# Reading an antibody interface on a 2Fe-2S ferredoxin-type protein

The target is a bacterial protein containing a 2Fe-2S ferredoxin-type domain. Its binding site spans an exposed edge strand, neighbouring strands and loops, a short helix and the C-terminal tail.

Target sequence: MPIVTLMPSGRFIEVPSGTLLFDAACRAGLPVASSCSAEAVCGKCVMKIQSGMEKLSAPTEHEKRLLLRDKREASERISCMVRLYGDCTVSTSYW

Starting antibody Fv: VH: EVQLVQSGAEVKKPGESLKISCRGSGYGFRLGVAGWVRQMPGKGLEWMGIINPSDSDTRYSPSFQGQVTISADKSINTAYLQWSSLKASDTAMYYCARGISIIMEEDESDEYWGQGTLVTVSS VL: DIQMTQSPSSLSASVGDRVTITCRASQSVGNSLNWYQQKPGKTPKLLIYAASRLLSGVPSRFSGSGSGTDFTLTISSLQPEDFATYYCQQDYEDGPYSFGQGTKVEIK

Predicted structure:
């Protein structure tokens, strides 16, 4: 089962394969910014993938457009559009 | 049984080096992000820093930056706290702790602390 | 750095009393506030994380509330085994993750 480590607090959560990263972070008790209730419209629930990017679902063309629109870095993903298939470590400035 | 086991008590002289350890053990246990906490005799808890063994991301409290080294060896599930030159003021109990862990399907949450390592530095 | 100030420094109460401990942060920490219990001679134990979430196995008489700068730990009916020192700790953003100075709870 995938384990998500949330830095720098060091919390971690074990989730079923295919769980949304947004849902994992919320379940771990971290406030995740969103103006669209995780409906993949606003692009505000961005997280930096410190490790394990290869263990995550590939970005859809929709996610790529939002990341480009908002000038996000290559290490960044929109958590409500990311499914977890292996271990990863994530961070963000807003938690 | 899942647990964090710290190395034994130490009695040292000022100027000596020291490396203490914290090993995660038990079936299915992983040393997640490991933190270190100091408690001086009769005093409260002080956060020293934290390491993620998977990528060696290490963060220090400013009070301890440059005073100690935090490291890990993920191959043996172990975190370390190290001094190059001990001072009498380093006399304290040192705890390691694993970050808060949650198992989503079981609605379970845990936190684990090592038993502590008493370090006594006497001149 | 974010300073955490607990009130009171110590208190004495009877079994069955409602006990309230407050923690004030020098700046907002959102809901990134944890509460620990440490009994004499023992390792610390986490009671509450994210301001109000009870860790599994912690008795329901413990509750946490607050956000931003002002937080409260409440013991609804004090038991003999609740004799301990209680610490708040913030784990906001990049750290450092400072602890409060502690509140010693003594049973009359």
């Amino acid at each position: 089962m995938p384990i998500v480590t949330l830095m720098p607090s060091g919390r971690f959560i074990e989730v079923p394969s295919g769980t949304l990263l947004f849902d994992a972070a919320c379940r771990a008790g971290l406030p995740v910014a969103s103006s669209c209730s995780a409906e993949a419209v606003c692009g505000k629930c961005v997280m930096k993938i410190q490790s394990g990017m290869e263990k995550l679902s590939a970005p859809t063309e929709h996610e790529k457009r939002l990341l480009l629109r908002d000038k996000r870095e290559a290490s960044e993903r929109i958590s409500c559009m990311v499914r977890l298939y292996g271990d990863c470590t994530v961070s963000t400035s807003y938690w | 049984e899942v647990q964090l086991v710290q190395s034994g008590a130490e009695v040292k002289k000022p100027g000596e080096s020291l490396k203490i350890s914290c090993r995660g053990s038990g079936y299915g246990f992983r040393l997640g992000v490991a933190g270190w906490v100091r408690q001086m005799p009769g005093k409260g808890l002080e956060w020293m820093g934290i390491i993620n063994p998977s990528d060696s991301d290490t963060r220090y409290s400013p009070s301890f930056q440059g005073q100690v080294t935090i490291s890990a060896d993920k191959s043996i599930n172990t975190a370390y706290l190290q001094w190059s030159s001990l001072k009498a003021s380093d006399t304290a109990m040192y705890y390691c702790a694993r970050g808060i862990s949650i198992i989503m399907e079981e609605d379970e949450s845990d936190e684990y602390w090592g038993q502590g390592t008493l370090v006594t530095v006497s001149s | 750095d974010i300073q955490m100030t607990q009130s009171p420094s110590s208190l004495s109460a009877s079994v069955g009393d409602r006990v309230t401990i407050t923690c004030r942060a020098s700046q907002s920490v959102g809901n990134s506030l944890n509460w620990y219990q440490q009994k004499p001679g023992k390792t610390p134990k986490l009671l509450i994380y994210a301001a109000s979430r009870l860790l599994s196995g912690v008795p329901s008489r413990f509750s946490g509330s607050g956000s931003g700068t002002d937080f409260t730990l409440t013991i609804s009916s004090l038991q003999p085994e609740d004799f301990a020192t209680y610490y708040c700790q913030q784990d906001y953003e990049d750290g450092p993750y400072s602890f409060g100075q502690g509140t010693k709870v003594e049973i009359k």

H: and L: mark the antibody's heavy and light chains, each numbered sequentially, and residues without a prefix belong to the target. All structures and binding effects here are computed, with no experimental measurement behind them. Each candidate is compared with the baseline, the best design so far.

## 1. H:R30K

What happens when H:R30K exchanges one positive side chain for another in CDR-H1?

Prediction: Affinity is essentially unchanged, and the baseline stays. H:Arg30 lies against Ile3 and forms a salt bridge with Asp87, whereas lysine makes no lasting contact. Those interactions apparently contribute little.

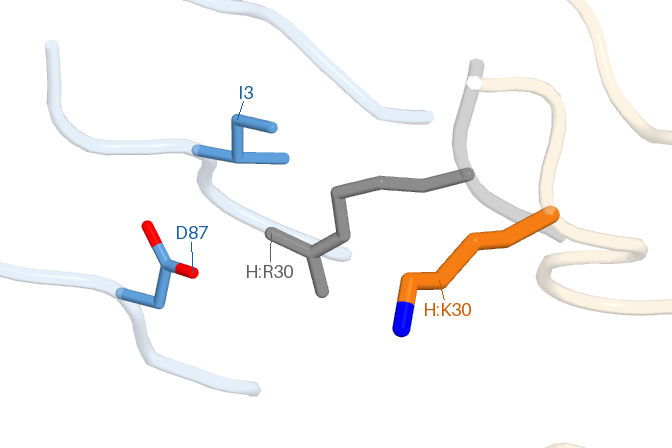
H:R30K near Ile3 and Asp87, with the old side chain gray, the new one orange and target residues blue. Only one of the repeated predictions is pictured each time, with dashes for its possible hydrogen bonds; the text follows the consensus of the predictions, so the two can differ.

## 2. L:Y97H

How does a smaller ring fare in CDR-L3, with L:Y97H?

Prediction: Affinity decreases sharply, so the edit is dropped. L:Tyr97 rests on Pro8 and Ser9 and hydrogen-bonds to the Ser9 backbone. Histidine may lack the reach for that bond, but this candidate has no reliable pose to inspect.

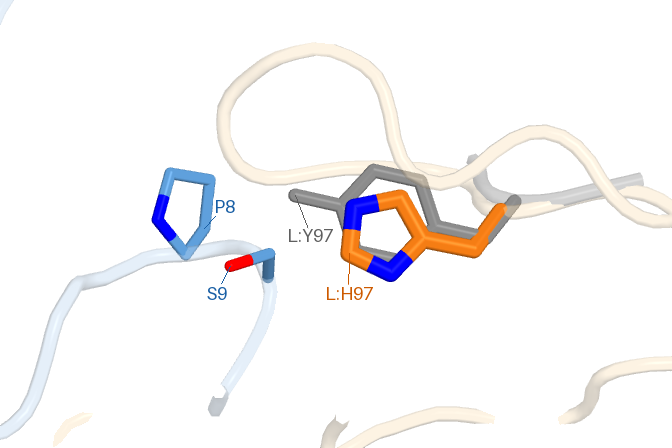
L:Y97H laid onto the baseline pose, beside Pro8 and Ser9.

## 3. H:V33P

What does proline do in CDR-H1, through H:V33P?

Prediction: Affinity increases, and this becomes the baseline. Valine touches Met7 and Gly10; proline keeps both and adds Thr5 and Phe12. Its compact, rigid ring probably suits this largely nonpolar surface. Elsewhere, H:Arg59 gains a hydrogen bond to Gln50, while L:Glu93 loses its backbone bond to Trp95.

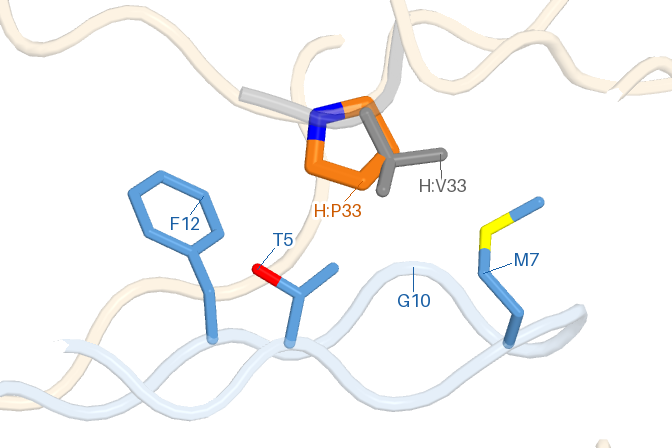
H:V33P with Thr5, Met7, Gly10 and Phe12.

## 4. L:D91A

What follows when L:D91A removes a negative charge from CDR-L3?

Prediction: Affinity decreases, and the aspartate is retained. L:Asp91 forms a salt bridge with Arg11 that alanine cannot replace. Hydrogen bonds appear from H:Asn52 to Thr89 and between the L:Glu93 and Trp95 backbones, but they seem not to repay the lost charge pair.

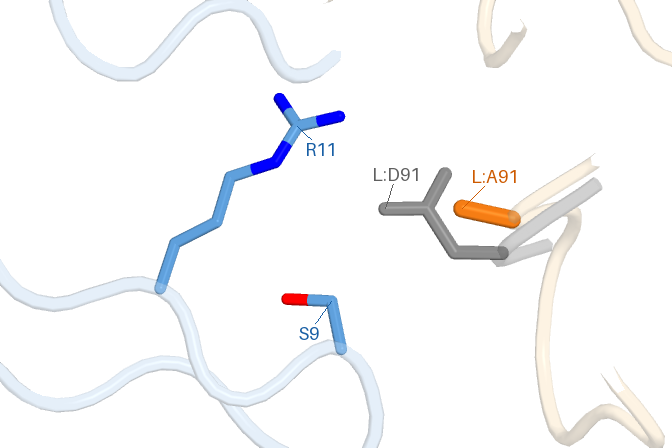
L:D91A near Ser9 and Arg11.

## 5. H:M104L

How do two hydrophobic residues compare in CDR-H3, with H:M104L?

Prediction: With leucine, affinity decreases, so methionine stays. Both touch Val15 and Arg27 and bond to the Glu14 backbone. Leucine, however, gives up Ile13, Thr19, Asp23 and a backbone hydrogen bond to Arg27. Methionine's longer, unbranched chain probably follows the surface between strand and helix more closely.

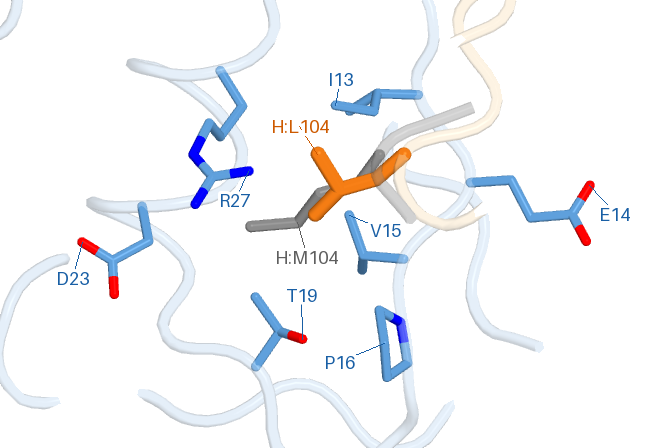
H:M104L among Ile13, Val15, Thr19, Asp23 and Arg27.

## 6. H:P33S and L:Y97V

What comes of pairing H:P33S in CDR-H1 with L:Y97V in CDR-L3?

Prediction: A large decrease in affinity rules out the pair. Serine hydrogen-bonds to the Gly10 backbone but abandons Thr5, Met7 and Phe12. Valine loses tyrosine's hold on Pro8 and Ser9, and H:Asp57 leaves Met7. Reduced packing is a plausible cause, though the two edits' shares cannot be separated.

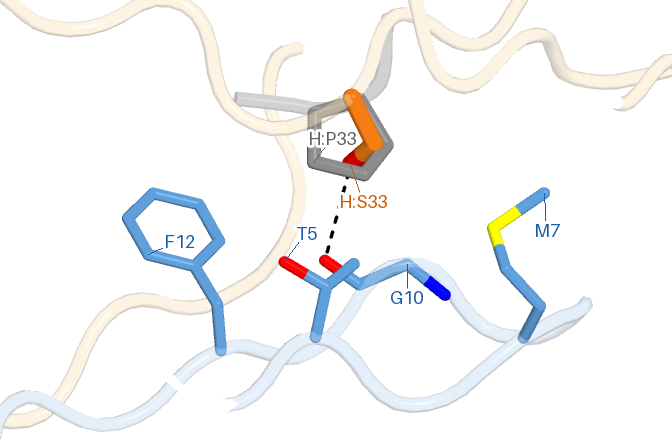
H:P33S with Thr5, Met7, Gly10 and Phe12.

## 7. H:I50L and H:I102F

What if H:I50L in CDR-H2 accompanies H:I102F in CDR-H3?

Prediction: Affinity decreases steeply, and neither edit is kept. In the baseline, H:Ile50 touches Pro8, while H:Ile102 sits against Ile13 and Ala28 and pairs its backbone with Phe12 and Glu14. A bulky ring might disrupt that pairing, but without a dependable pose either edit could be responsible.

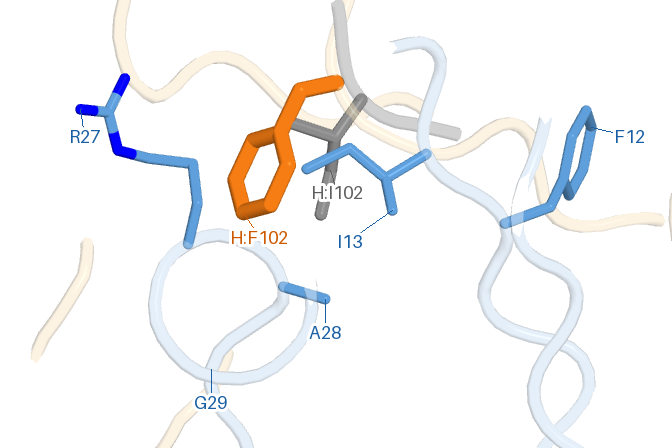
H:I102F laid onto the baseline pose, near Phe12, Ile13, Arg27 and Ala28.

## 8. H:R98K and L:D94G

How does the design respond to H:R98K in CDR-H3 together with L:D94G in CDR-L3?

Prediction: Affinity decreases greatly, leaving the baseline in place. The antibody adopts a different pose, and lysine loses arginine's contact with Phe12. L:Asp94 only grazes Pro8, Thr92 and Ser93, while its glycine replacement brushes Ile13 and Arg27. Lost packing or a looser loop could underlie the shift.

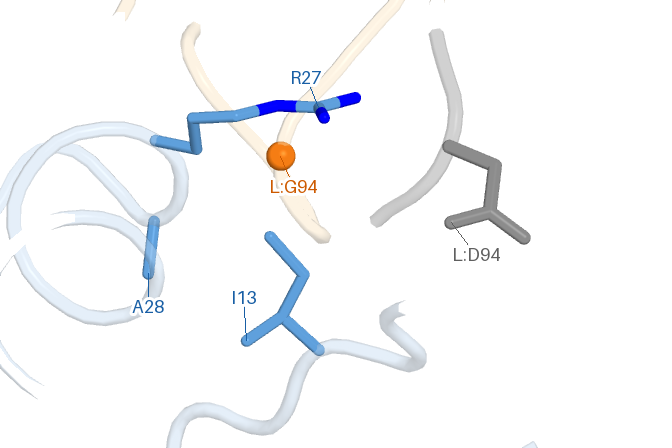
L:D94G near Ile13, Arg27 and Ala28, with the old binder laid onto the new pose.

## 9. H:R30K and H:R98L

Where does replacing two arginines lead, with H:R30K in CDR-H1 and H:R98L in CDR-H3?

Prediction: Affinity decreases markedly, and both arginines remain. Neither residue at H:30 holds a steady contact here. Leucine loses Phe12, and CDR-H2 loses contacts with Met7, Pro8 and Gln50. Since H:R30K alone was neutral on the starting design, H:R98L is the likelier cause. Arginine's long chain and flat end may suit an aromatic neighbour.

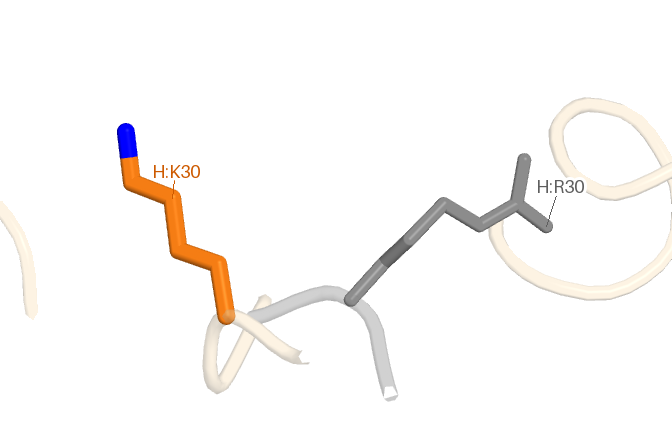
H:R30K with the old binder laid onto the new pose and no target residue close enough to draw.

## 10. H:I100N

What is the effect of a polar residue in CDR-H3, through H:I100N?

Prediction: The decrease in affinity is large, so isoleucine stays. The backbone hydrogen bond with Phe12 survives, but packing against Arg11 disappears. Arginine has a hydrocarbon stem beneath its charged tip, and isoleucine probably covers it better than asparagine can.

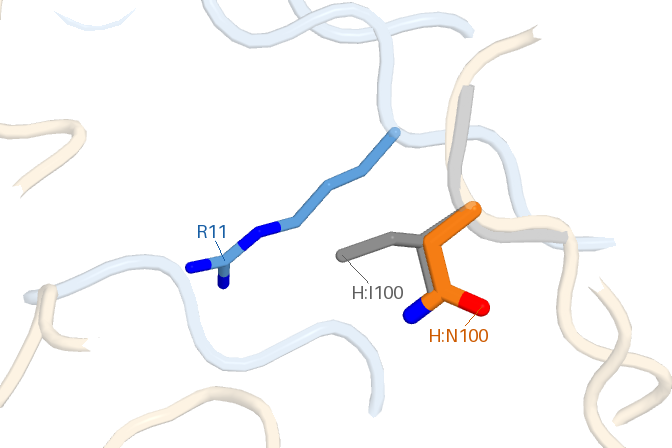
H:I100N beside Arg11.

## 11. H:R30V and H:G99W

What results from H:R30V in CDR-H1 combined with H:G99W in CDR-H3?

Prediction: Affinity decreases sharply, and the pair is discarded. No trustworthy pose emerges. In the baseline, H:Arg30 has no stable partner, while H:Gly99 lies just within reach of Gly10 and Phe12. Crowding by tryptophan is plausible, although this pair does not isolate it.

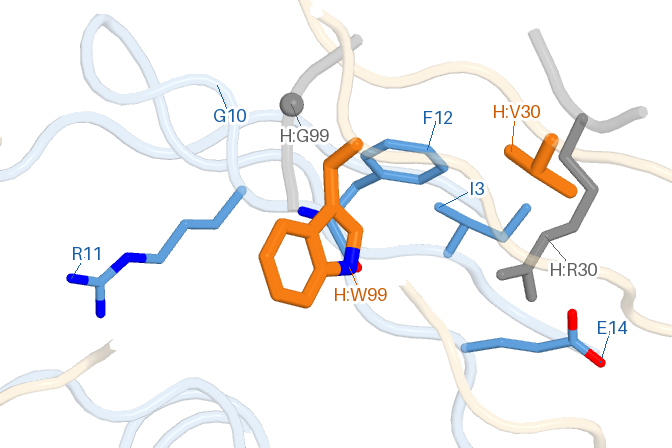
H:G99W and H:R30V laid onto the baseline pose, near Ile3, Gly10, Arg11, Phe12 and Glu14.

## 12. L:S32E and L:Y97H

What happens when L:S32E in CDR-L1 joins L:Y97H in CDR-L3?

Prediction: Affinity increases, and both edits enter the baseline. Where serine only skims Pro31, glutamate forms a salt bridge with Arg11 and lies against Trp95. Histidine keeps Pro8 but loses Ser9. In CDR-H2, H:Asn52 bonds to Thr89 and H:Asp55 to Gln50, while H:Ile50 leaves Pro8.

L:Y97H alone lowered predicted affinity in candidate 2, so glutamate may be compensating. However, that candidate also lacked H:Pro33, and L:S32E is never tested alone.

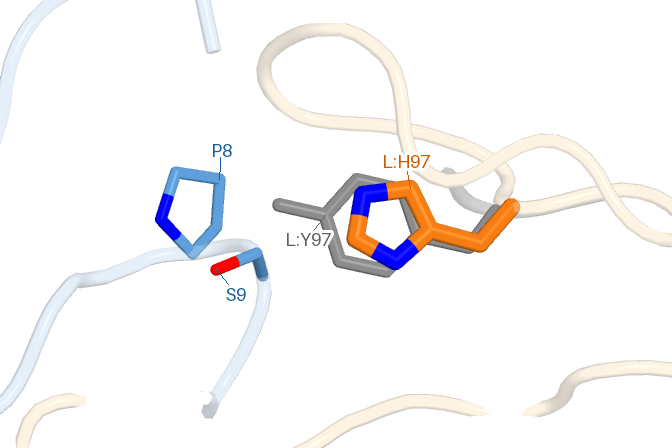
L:Y97H beside Pro8 and Ser9.

## 13. L:E93S

How does a short, neutral side chain fare in CDR-L3, with L:E93S?

Prediction: Affinity holds about level, and the baseline is retained. L:Glu93 has regained its backbone hydrogen bond with Trp95 in this baseline; serine loses it and only brushes Pro8. That bond to the tail seems dispensable.

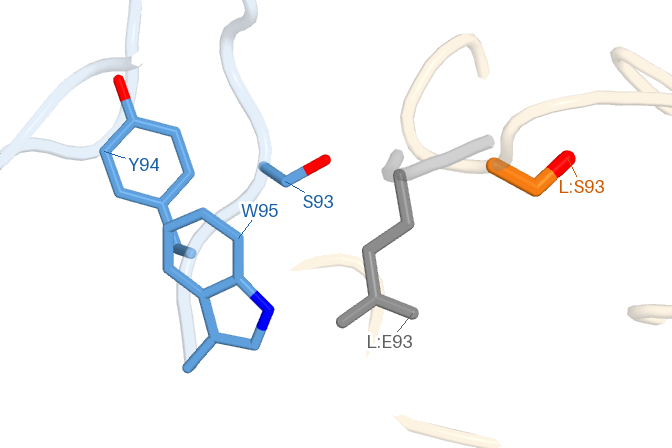
L:E93S near Ser93, Tyr94 and Trp95.

## 14. H:G99H

What does H:G99H do on its own in CDR-H3?

Prediction: It brings a large decrease in affinity, so glycine stays. As with tryptophan, no reliable pose is found. H:Gly99 makes only slight contact with Gly10 and Phe12, yet it may matter by leaving room or by permitting a backbone shape that larger residues resist.

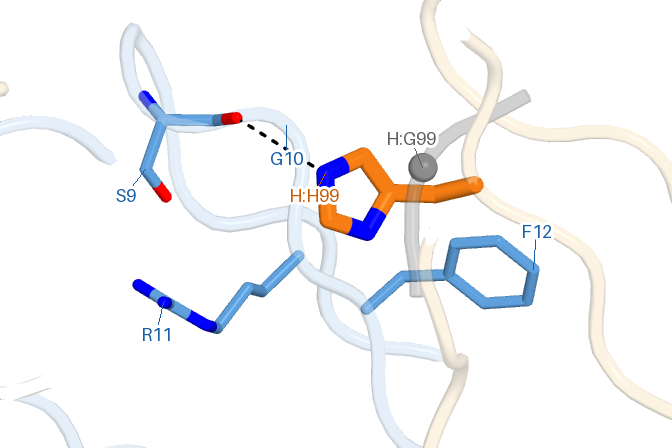
H:G99H laid onto the baseline pose, near Ser9, Gly10, Arg11 and Phe12.

## 15. H:I100E and L:D94A

What follows from H:I100E in CDR-H3 alongside L:D94A in CDR-L3?

Prediction: Affinity decreases steeply, and neither edit carries forward. The pose is too uncertain to show whether glutamate reaches the charge of Arg11. Losing isoleucine's nonpolar cover would fit the asparagine result, but replacing L:Asp94, which only grazes Pro8, may also contribute.

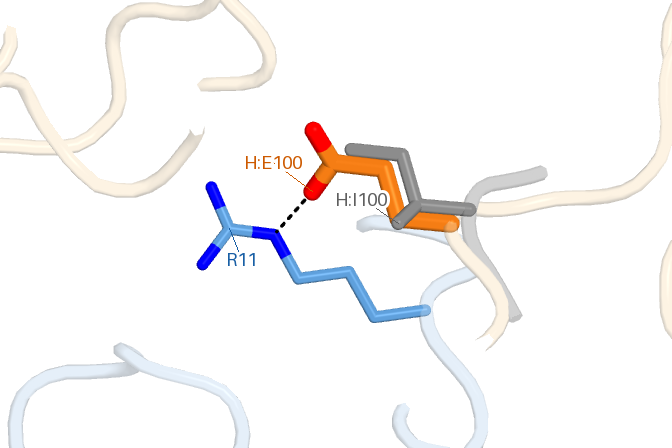
H:I100E laid onto the baseline pose, beside Arg11.

## 16. H:S101F

How does an aromatic ring fare in CDR-H3, through H:S101F?

Prediction: Affinity increases, making this the baseline. Serine touches only Phe12, whereas phenylalanine extends across Phe12 and Glu14, probably burying more of the strand's surface. The gain comes even though L:Glu32 loses its salt bridge with Arg11.

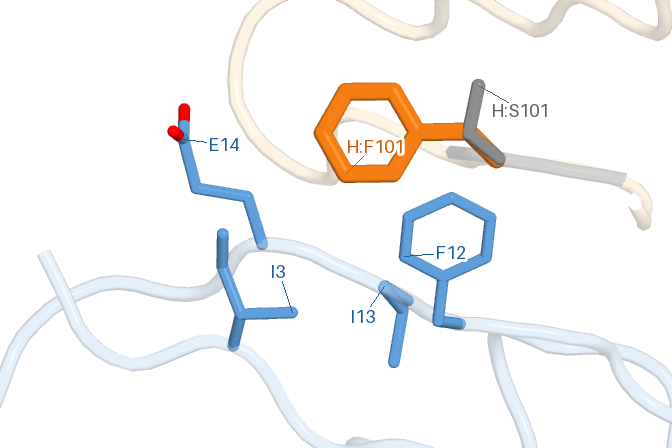
H:S101F with Ile3, Phe12, Ile13 and Glu14.

## What this target wants from a binder

Candidate 16 is the best design overall. It carries H:V33P, H:S101F, L:S32E and L:Y97H, and its predicted affinity is far above that of the start, with a confidently modelled interface.

Final sequence: VH: EVQLVQSGAEVKKPGESLKISCRGSGYGFRLGPAGWVRQMPGKGLEWMGIINPSDSDTRYSPSFQGQVTISADKSINTAYLQWSSLKASDTAMYYCARGIFIIMEEDESDEYWGQGTLVTVSS VL: DIQMTQSPSSLSASVGDRVTITCRASQSVGNELNWYQQKPGKTPKLLIYAASRLLSGVPSRFSGSGSGTDFTLTISSLQPEDFATYYCQQDYEDGPHSFGQGTKVEIK

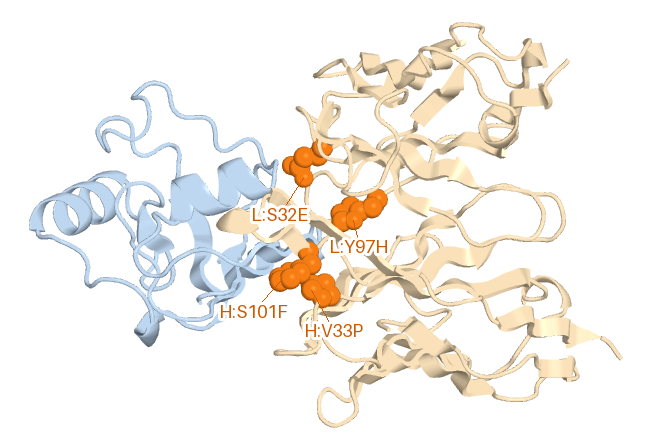
The final complex, with the target pale blue, the binder pale orange and side chains that differ from the start as orange spheres.

The predictions favor a CDR-H3 that runs along the target's edge strand, with H:Ile100, H:Ile102 and H:Met104 pairing their backbones with Phe12 and Glu14. The preferred side chains are nonpolar and specific in shape: isoleucine at H:100 against Arg11, an aromatic ring at H:101, and flexible methionine at H:104 reaching toward the helix. H:Pro33 covers the patch around Met7 and Phe12, and H:Arg98 appears worth keeping beside Phe12.

On the light chain, they favor an acid at L:91 to meet Arg11. L:Glu32 and L:His97 are supported only as a pair, with glutamate finally resting on Leu30, Pro31 and Trp95. H:30 and L:93 each tolerate the one edit tested alone, although H:Arg30 finishes against Phe12 and salt-bridged to Glu14.

The predictions argue against bulky residues at H:99, polar residues at H:100, leucine at H:104, removing the charge at L:91, and shrinking L:Tyr97 without a compensating edit.